# Side-chain swaps in a minibinder against a Burkholderia DUF3717 protein

A lone cysteine sits near the end of a helix in the target, a DUF3717 domain-containing protein from Burkholderia. It marks one end of the binding site, which runs across a helical surface of mixed charged and nonpolar residues to a loop at the other end.

Target sequence: MPAKVSTVTIEHVETTINSLKAKRRFVAVDIAIEMKLATLGELYGQMLCEHTTAVDLRDLTEEQRRLLTEAA

Starting design, a 90-residue minibinder: MSKKEKEIKKLEEEVKKKLEKFEKKVKKVRGVITDPREKQYVDDAVEDVKLAGKLIAEAKDLEEKIEALKFAVKSLEQTYKILKKLEKQN

This is the structural model for those sequences.
């Protein structure tokens, strides 16, 4: 099995957030996209408050890991 | 009033109170933050709250409305905690 990425940078979180924002549709709000953005937004906000530039994948929730490793 | 309608009324009151706190905190935080990433976080938080409001308005039945309201409450709670911390450290 391929080795997992051991850390996720704040830049990676930003890139993933921006990718999801680009999938927003003006016709109707998609709650699935907004829930994903809320999950990443919480992580991003915590990293800003803690001045954290990278986090260990093992310290992330399963949903956070999935969102950040799915489209790396 | 049905059980679901009572739950909606309770959640709407909760959203109203948390939204007022959120809006006041956003104003204070915007007045002290200088970091571009912090500014972007605040702008995104405001947009997320607006989209939660649109989800509530677009709900087609009571169950969808309850889910949208619960999402709004959770989003307001999570973002308020971060905004408090951003204000404190600036």
């Amino acid at each position: 099995m391929p080795a997992k990425v051991s850390t996720v940078t704040i830049e990676h979180v930003e890139t993933t957030i921006n990718s999801l924002k680009a999938k927003r549709r003006f016709v109707a709000v998609d709650i699935a996209i907004e829930m994903k953005l809320a999950t990443l937004g919480e992580l991003y906000g915590q990293m800003l408050c803690e001045h954290t530039t990278a986090v260990d994948l093992r310290d992330l929730t399963e949903e956070q890991r999935r969102l950040l490793t799915e489209a790396a | 009033m049905s059980k679901k309608e009572k739950e909606i009324k309770k959640l709407e009151e909760e959203v109203k109170k948390k939204l007022e706190k959120f809006e006041k905190k956003v104003k204070k935080v915007r007045g002290v933050i200088t970091d571009p990433r912090e500014k972007q976080y605040v702008d995104d938080a405001v947009e997320d709250v607006k989209l939660a409001g649109k989800l509530i308005a677009e709900a087609k039945d009571l169950e969808e409305k309850i889910e949208a309201l619960k999402f709004a409450v959770k989003s307001l709670e999570q973002t308020y905690k971060i905004l408090k911390k951003l204000e404190k450290q600036n």

All structures and outcomes here were predicted and scored by computer, and none was confirmed by experiment.

The binder met the target with its second and third helices. Each variant was made from the best design so far, called the template, and compared with it. The starting design was the first template.

## 1. Variant Q78H, L86W

With Q78H and L86W together, predicted binding was far weaker. Both positions lay on binder helix 3, where Gln78 had hydrogen-bonded to target Glu42 and Leu86 had rested against target Cys49. The variant could not be placed reliably on the target, so its new contacts were unknown. Histidine is less flexible than glutamine and tryptophan is much bulkier than leucine, so either might have spoiled the fit. Neither swap was kept.

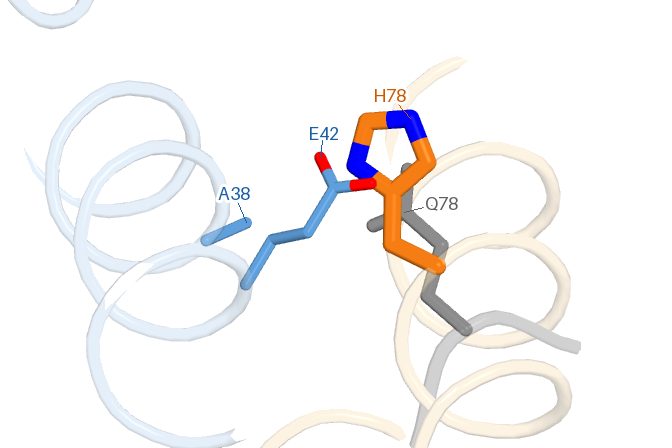
Q78H is shown near target Ala38 and Glu42, with the old side chain in gray, the new one in orange and the target's residues in blue. Throughout, dashed lines are the polar contacts of just the one model drawn; the text counts only contacts that most of the models share.

## 2. Variant Y41E, Q78M

The pair Y41E and Q78M came out far behind in the prediction. Tyr41, on binder helix 2, had covered target Tyr44, Gly45 and Leu48, a patch where glycine's lack of a side chain leaves room for a ring. Glutamate would bring a charge to that largely nonpolar spot, while methionine at binder position 78 could not donate a hydrogen bond to target Glu42. No dependable complex emerged, and the two effects could not be separated. The template stayed as it was.

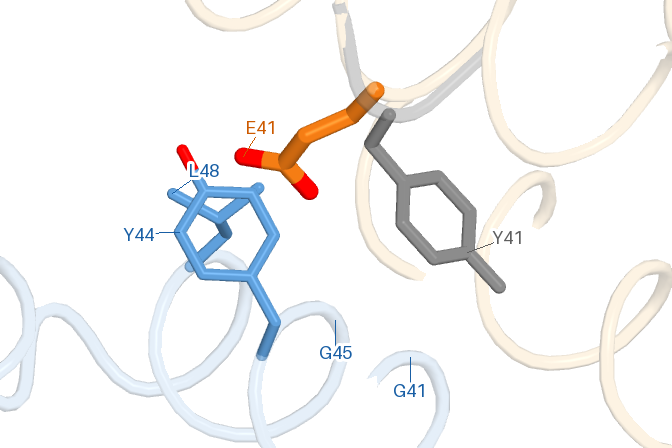
Y41E is shown with target Gly41, Tyr44, Gly45 and Leu48, with the variant laid onto the earlier design's pose.

## 3. Variant E47Q, K85R

Combining E47Q with K85R gave a design that was superior by the score. On binder helix 3, Lys85 had leaned on target Cys49, and Arg85 kept that contact while adding a salt bridge to target Glu50. On helix 2, Glu47 had made no consistent contact, and Gln47 only grazed target Arg24 and Phe26.

Arginine's long reach and broad charged tip suit a neighboring carboxylate, which made the salt bridge a plausible explanation, although neither swap was tested alone. Both were carried into the new template.

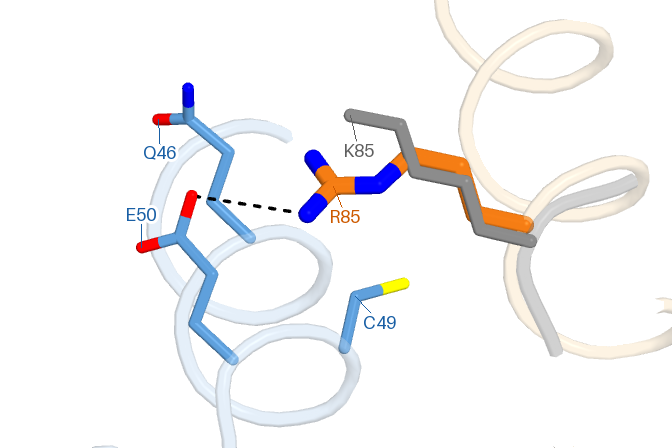
K85R is shown beside target Gln46, Cys49 and Glu50.

## 4. Variant R37N, E38Y

For R37N with E38Y, the predicted effect was strongly negative. Arg37, on binder helix 2, had formed salt bridges with target Glu11 and Glu14 while lying against Ile10, Tyr44 and Leu48. Its neighbor Glu38 had only brushed target Leu48. The variant had no trustworthy binding arrangement. A short, neutral asparagine could not replace those salt bridges, but the added tyrosine ring might also have interfered. Both swaps were dropped.

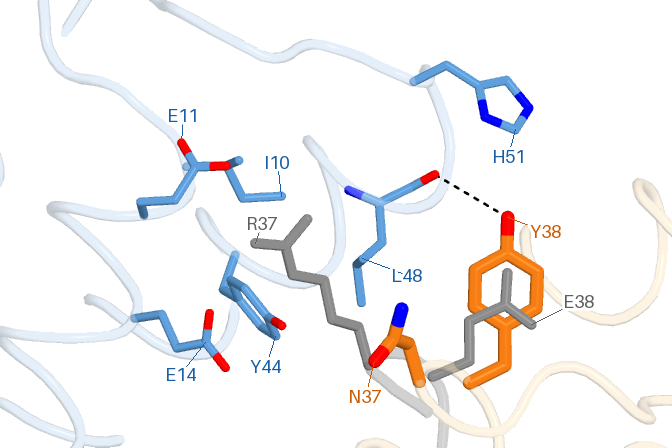
R37N and E38Y are shown with target Ile10, Glu11, Glu14, Tyr44, Leu48 and His51.

## 5. Variant Q47E, Q78K

The swaps Q47E and Q78K left predicted binding about the same. Binder position 47 stayed at the fringe, near target Arg24. In this template, binder Gln78 simply rested against target Glu42, and Lys78 added a salt bridge to it. Meanwhile binder Ile82 gained contact with target Glu42 but lost Gln46 and Cys49. The new charge pair may have been offset by that lost packing, and the template was retained.

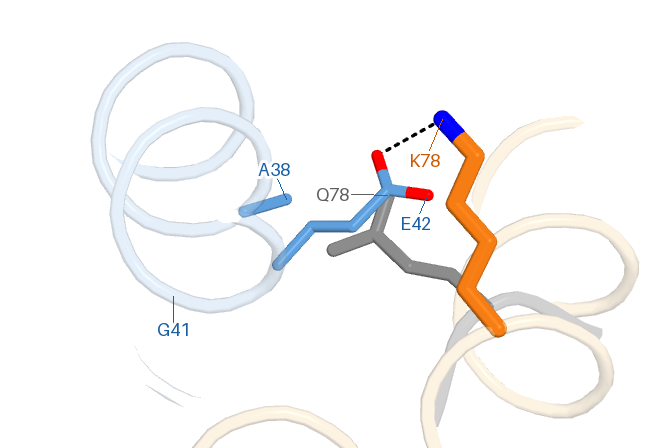
Q78K is shown near target Ala38, Gly41 and Glu42.

## 6. Variant R37Y, L51Y

Introducing R37Y and L51Y made the design far inferior by the score. Tyrosine at binder position 37 removed the positive charge that had paired with target Glu11 and Glu14. Further along helix 2, Leu51 had nestled among target Arg24, Phe26, Val29 and Glu34, where a larger ring may have been hard to accommodate. The prediction offered no convincing complex in which to check either idea, and neither swap went forward.

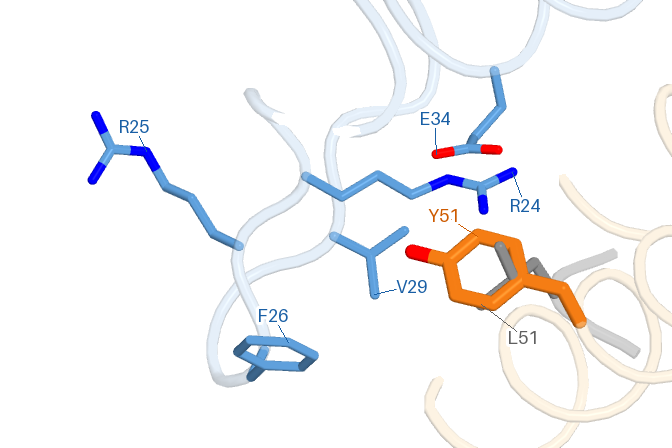
L51Y is shown among target Arg24, Arg25, Phe26, Val29 and Glu34.

## 7. Variant D48L

On its own, D48L made predicted binding much weaker. Asp48, in the middle of binder helix 2, had formed a salt bridge with target Arg24 while sitting close to the like charge of target Glu34. The leucine touched target Ala38 instead. Other packing also disappeared: binder Tyr41 lost target Leu48, binder Leu51 lost target Arg24, and binder Leu55 lost target Val29.

The salt bridge probably helped to seat the whole helix, and seemed to be worth more than relief from the nearby repulsion. Asp48 stayed in the template.

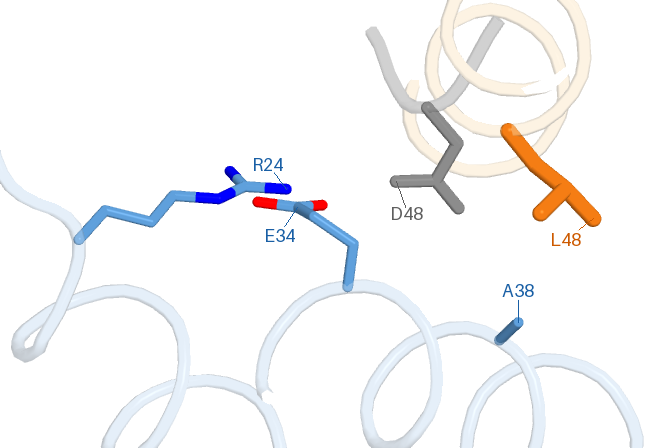
D48L is shown with target Arg24, Glu34 and Ala38.

## 8. Variant L86R

The single swap L86R fell far behind the template in the prediction. Leu86, near the end of binder helix 3, had pressed against target Cys49, and with arginine there the binder's placement became uncertain. Cysteine is fairly nonpolar, so a compact hydrocarbon side chain probably suited this position better than a long, charged one, even though arginine was accommodated next door at 85. The leucine was retained.

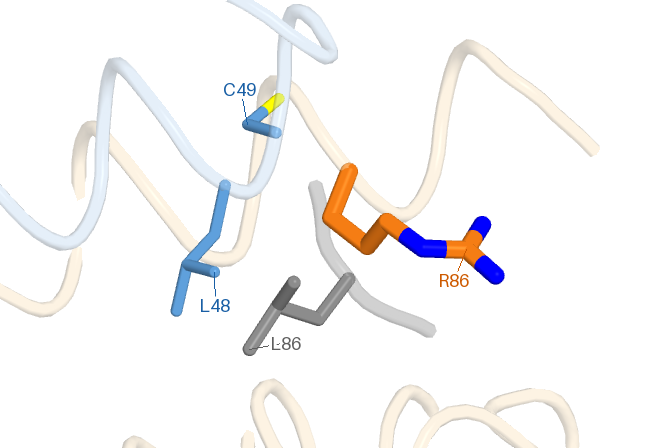
L86R is shown beside target Leu48 and Cys49.

## 9. Variant I82S

I82S had a large negative effect on predicted binding. Ile82, on binder helix 3, had spanned target Gly45, Gln46 and Cys49, and no reliable complex was obtained with serine. The small, polar replacement probably left the shallow surface around the glycine uncovered, giving up close nonpolar packing. The swap was discarded.

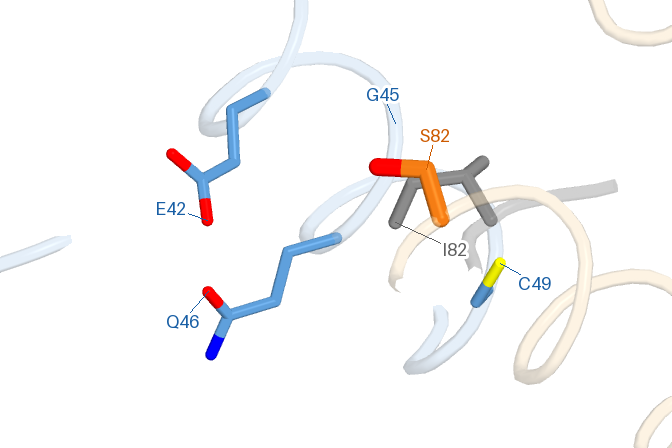
I82S is shown with target Glu42, Gly45, Gln46 and Cys49.

## 10. Variant E38Y, R85K

A design carrying E38Y and R85K was inferior by the score, and by a wide margin. R85K removed the binder arginine that had paired with target Glu50, while E38Y put a bulky ring at the interface edge near target Leu48. The resulting complex was too uncertain to interpret.

Lysine at 85 had been compatible with a defined interface in the starting design, and E38Y had also been present in variant 4. That cast suspicion on the tyrosine without isolating it. The template was unchanged.

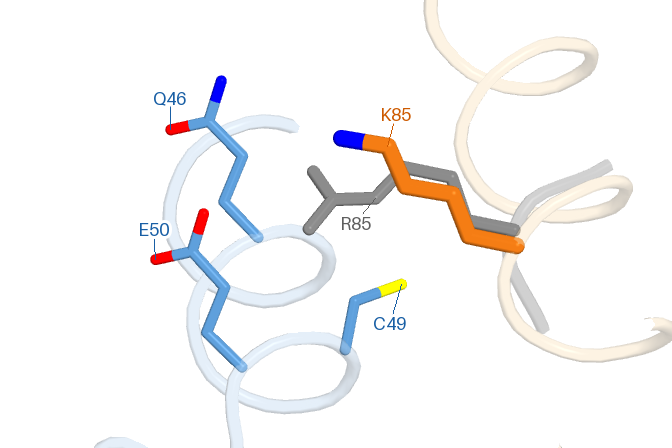
R85K is shown near target Gln46, Cys49 and Glu50.

## 11. Variant R37E

After the charge reversal R37E, predicted binding was far weaker. Binder Arg37 had paired with target Glu11 and Glu14, and the variant found no well-defined position on the target. The likely cause was that attraction had turned to repulsion, with some of arginine's packing lost as well. Because the swap came alone, the loss could be assigned to position 37, and the template kept its arginine.

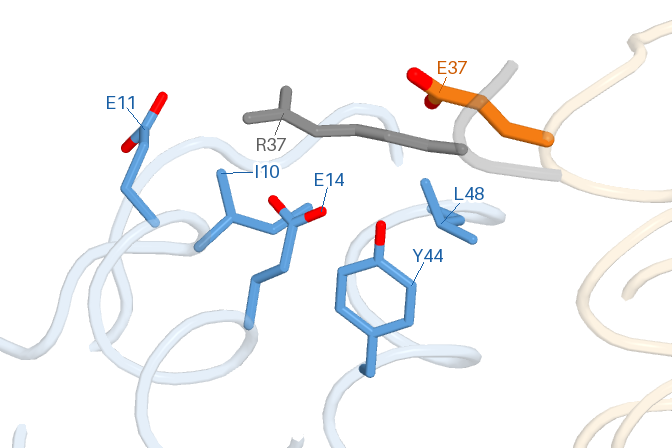
R37E is shown with target Ile10, Glu11, Glu14, Tyr44 and Leu48.

## 12. Variant R37E, L86V

Pairing R37E with L86V put the design far behind in the prediction. The binder again presented an acid to target Glu11 and Glu14, while valine shortened the side chain that had reached target Cys49. No credible arrangement resulted. Since R37E alone had been enough for a large loss, this variant said little about valine at 86. Neither swap was adopted.

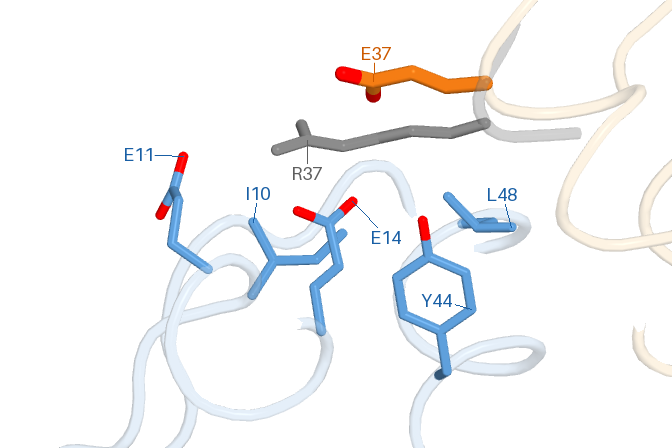
R37E is shown near target Ile10, Glu11, Glu14, Tyr44 and Leu48, with the variant superimposed on the earlier design's pose.

## 13. Variant I82Q

With I82Q, the predicted effect was sharply negative. The packing of binder Ile82 against target Gly45, Gln46 and Cys49 gave way to a complex that could not be modelled with confidence. Glutamine is much closer to isoleucine in size than serine is, so the two results together suggested a need for nonpolar character or branched shape as well as bulk. Ile82 remained.

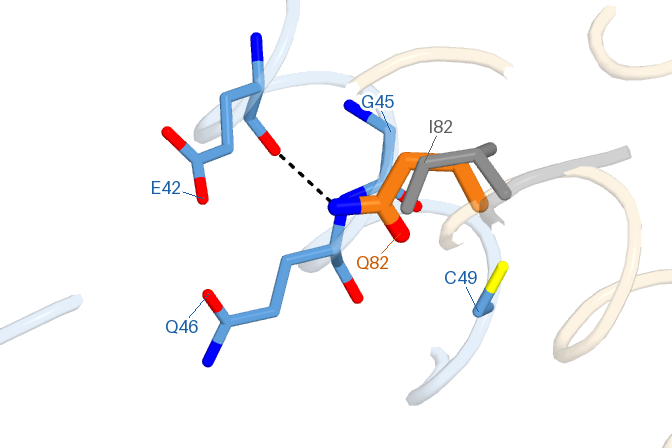
I82Q is shown beside target Glu42, Gly45, Gln46 and Cys49.

## 14. Variant L51N

L51N came out ahead in the prediction. Binder Leu51 had touched target Arg24, Phe26, Val29 and Glu34, whereas Asn51 gave up the loop contacts, stayed against Glu34 and formed a hydrogen bond to it. New packing also appeared between binder Asp44 and target Lys21, and between binder Leu55 and target Glu34.

A small amide may have suited these charged surroundings better than a hydrocarbon, and may have let helix 2 settle more closely. This variant became the template.

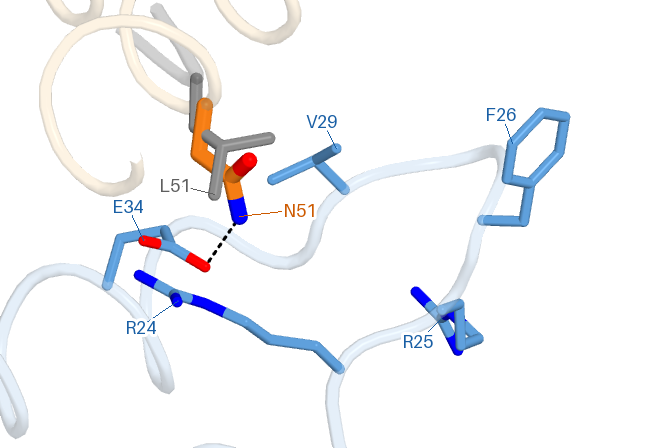
L51N is shown among target Arg24, Arg25, Phe26, Val29 and Glu34.

## 15. Variant R37E

Applied to the updated template, R37E was far inferior by the score. Binder Arg37 had still bridged to target Glu11 and Glu14 and lain against Ile10 and Leu48, and with glutamate the binder again lacked a reliable placement. The gain at position 51 apparently could not offset a charge mismatch at this end of the helix, and the swap was rejected.

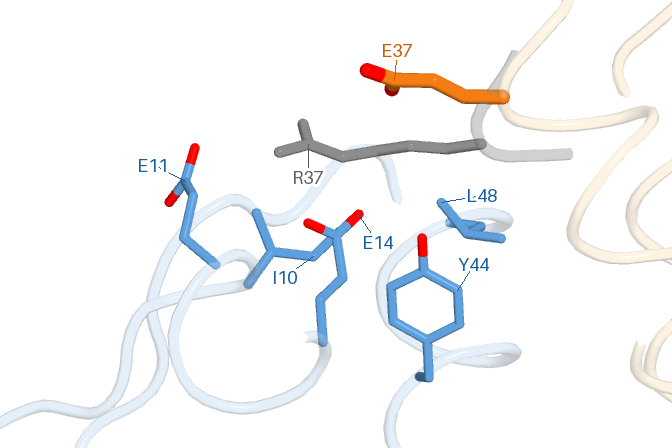
R37E is shown with target Ile10, Glu11, Glu14, Tyr44 and Leu48, with the variant overlaid on the earlier design's pose.

## 16. Variant K25Q, Q47E

K25Q together with Q47E finished about level with the template in the prediction. Position 25, on binder helix 1, made no lasting target contact with either side chain, and position 47 only skimmed target Arg24 in both forms. Binder Asn51 gained packing against target Arg24 but lost its hydrogen bond to Glu34, which suggested that this bond was not the whole reason for asparagine's advantage. The template kept Lys25 and Gln47.

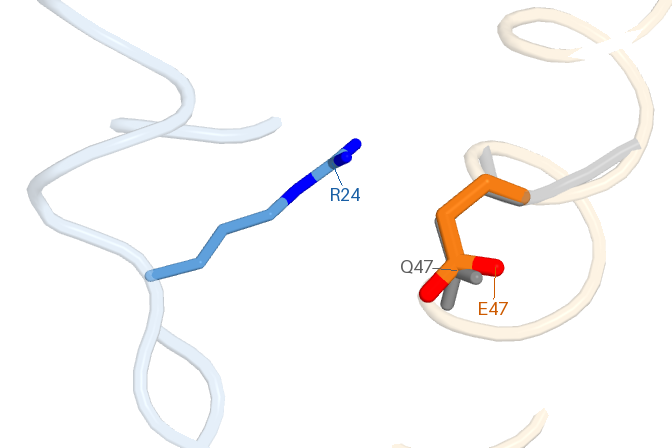
Q47E is shown beside target Arg24.

## 17. Variant N51I

N51I led to weaker predicted binding. Binder Ile51 touched target Arg24, Val29 and Glu34, but its side chain could not form a hydrogen bond. The packing that binder Asp44 and Leu55 had gained in variant 14 disappeared, as did a hydrogen bond from binder Glu58 to the backbone of target Ala28. Like leucine, isoleucine seemed to gain local contact at the expense of the fit along the helix. Asn51 was kept.

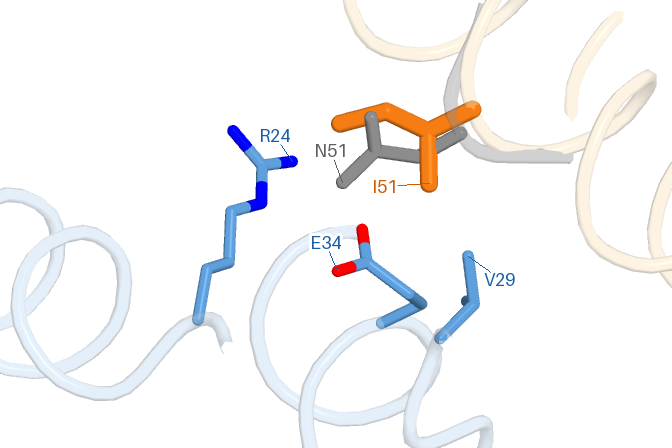
N51I is shown with target Arg24, Val29 and Glu34.

## 18. Variant Y41N, E58R

Together, Y41N and E58R had a strongly negative predicted effect. Asparagine removed the binder ring that had covered target Tyr44, Gly45 and Leu48. At the far end of helix 2, Glu58 had hydrogen-bonded to the backbone of target Ala28 and Val29, presumably as an acceptor, a role that arginine's side chain cannot fill. Either loss could have explained why no dependable complex appeared, and the template stood.

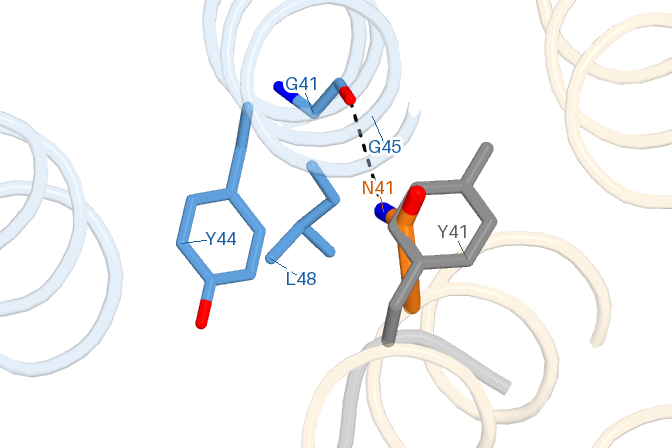
Y41N is shown near target Gly41, Tyr44, Gly45 and Leu48.

## The final design

The best design overall was variant 14, which carried E47Q, L51N and K85R. It came out far ahead of the starting design in the prediction, and its interface was modelled with confidence.

Final sequence: MSKKEKEIKKLEEEVKKKLEKFEKKVKKVRGVITDPREKQYVDDAVQDVKNAGKLIAEAKDLEEKIEALKFAVKSLEQTYKILKRLEKQN

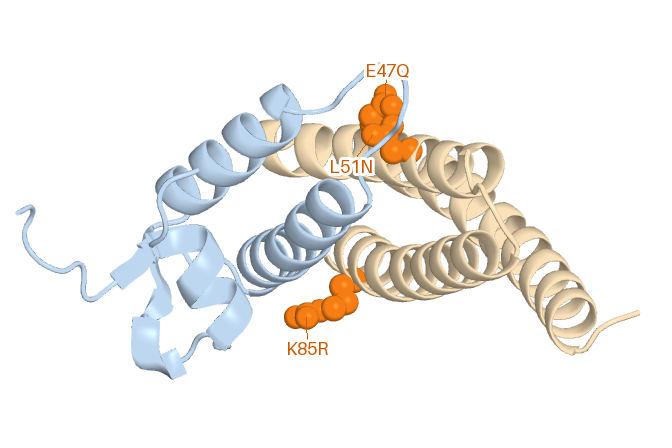
The whole final complex is shown with the target in pale blue, the binder in pale orange and the side chains that differ from the start as orange spheres.

## What this target wants from a binder

On binder helix 2, the predictions favored complementary charges: arginine at 37 for target Glu11 and Glu14, and aspartate at 48 for target Arg24. At 51 they preferred a small, polar asparagine beside target Glu34. Binder Tyr41 and Glu58 appeared well matched to a nonpolar patch and the loop backbone, respectively, although they were changed only in pairs of swaps.

On helix 3, they favored the aliphatic side chains of Ile82 and Leu86 around target Cys49, and probably arginine at 85 to reach target Glu50. Binder positions 47 and 78 appeared to tolerate glutamate and lysine, respectively. Binder Asp44, Leu55 and Phe71 also lined the interface but were never varied.

The predictions argued against an acid at binder position 37, leucine at 48, polar replacements at 82 and arginine at 86. They more mildly disfavored aliphatic side chains at 51, and left tyrosine at 38 under suspicion.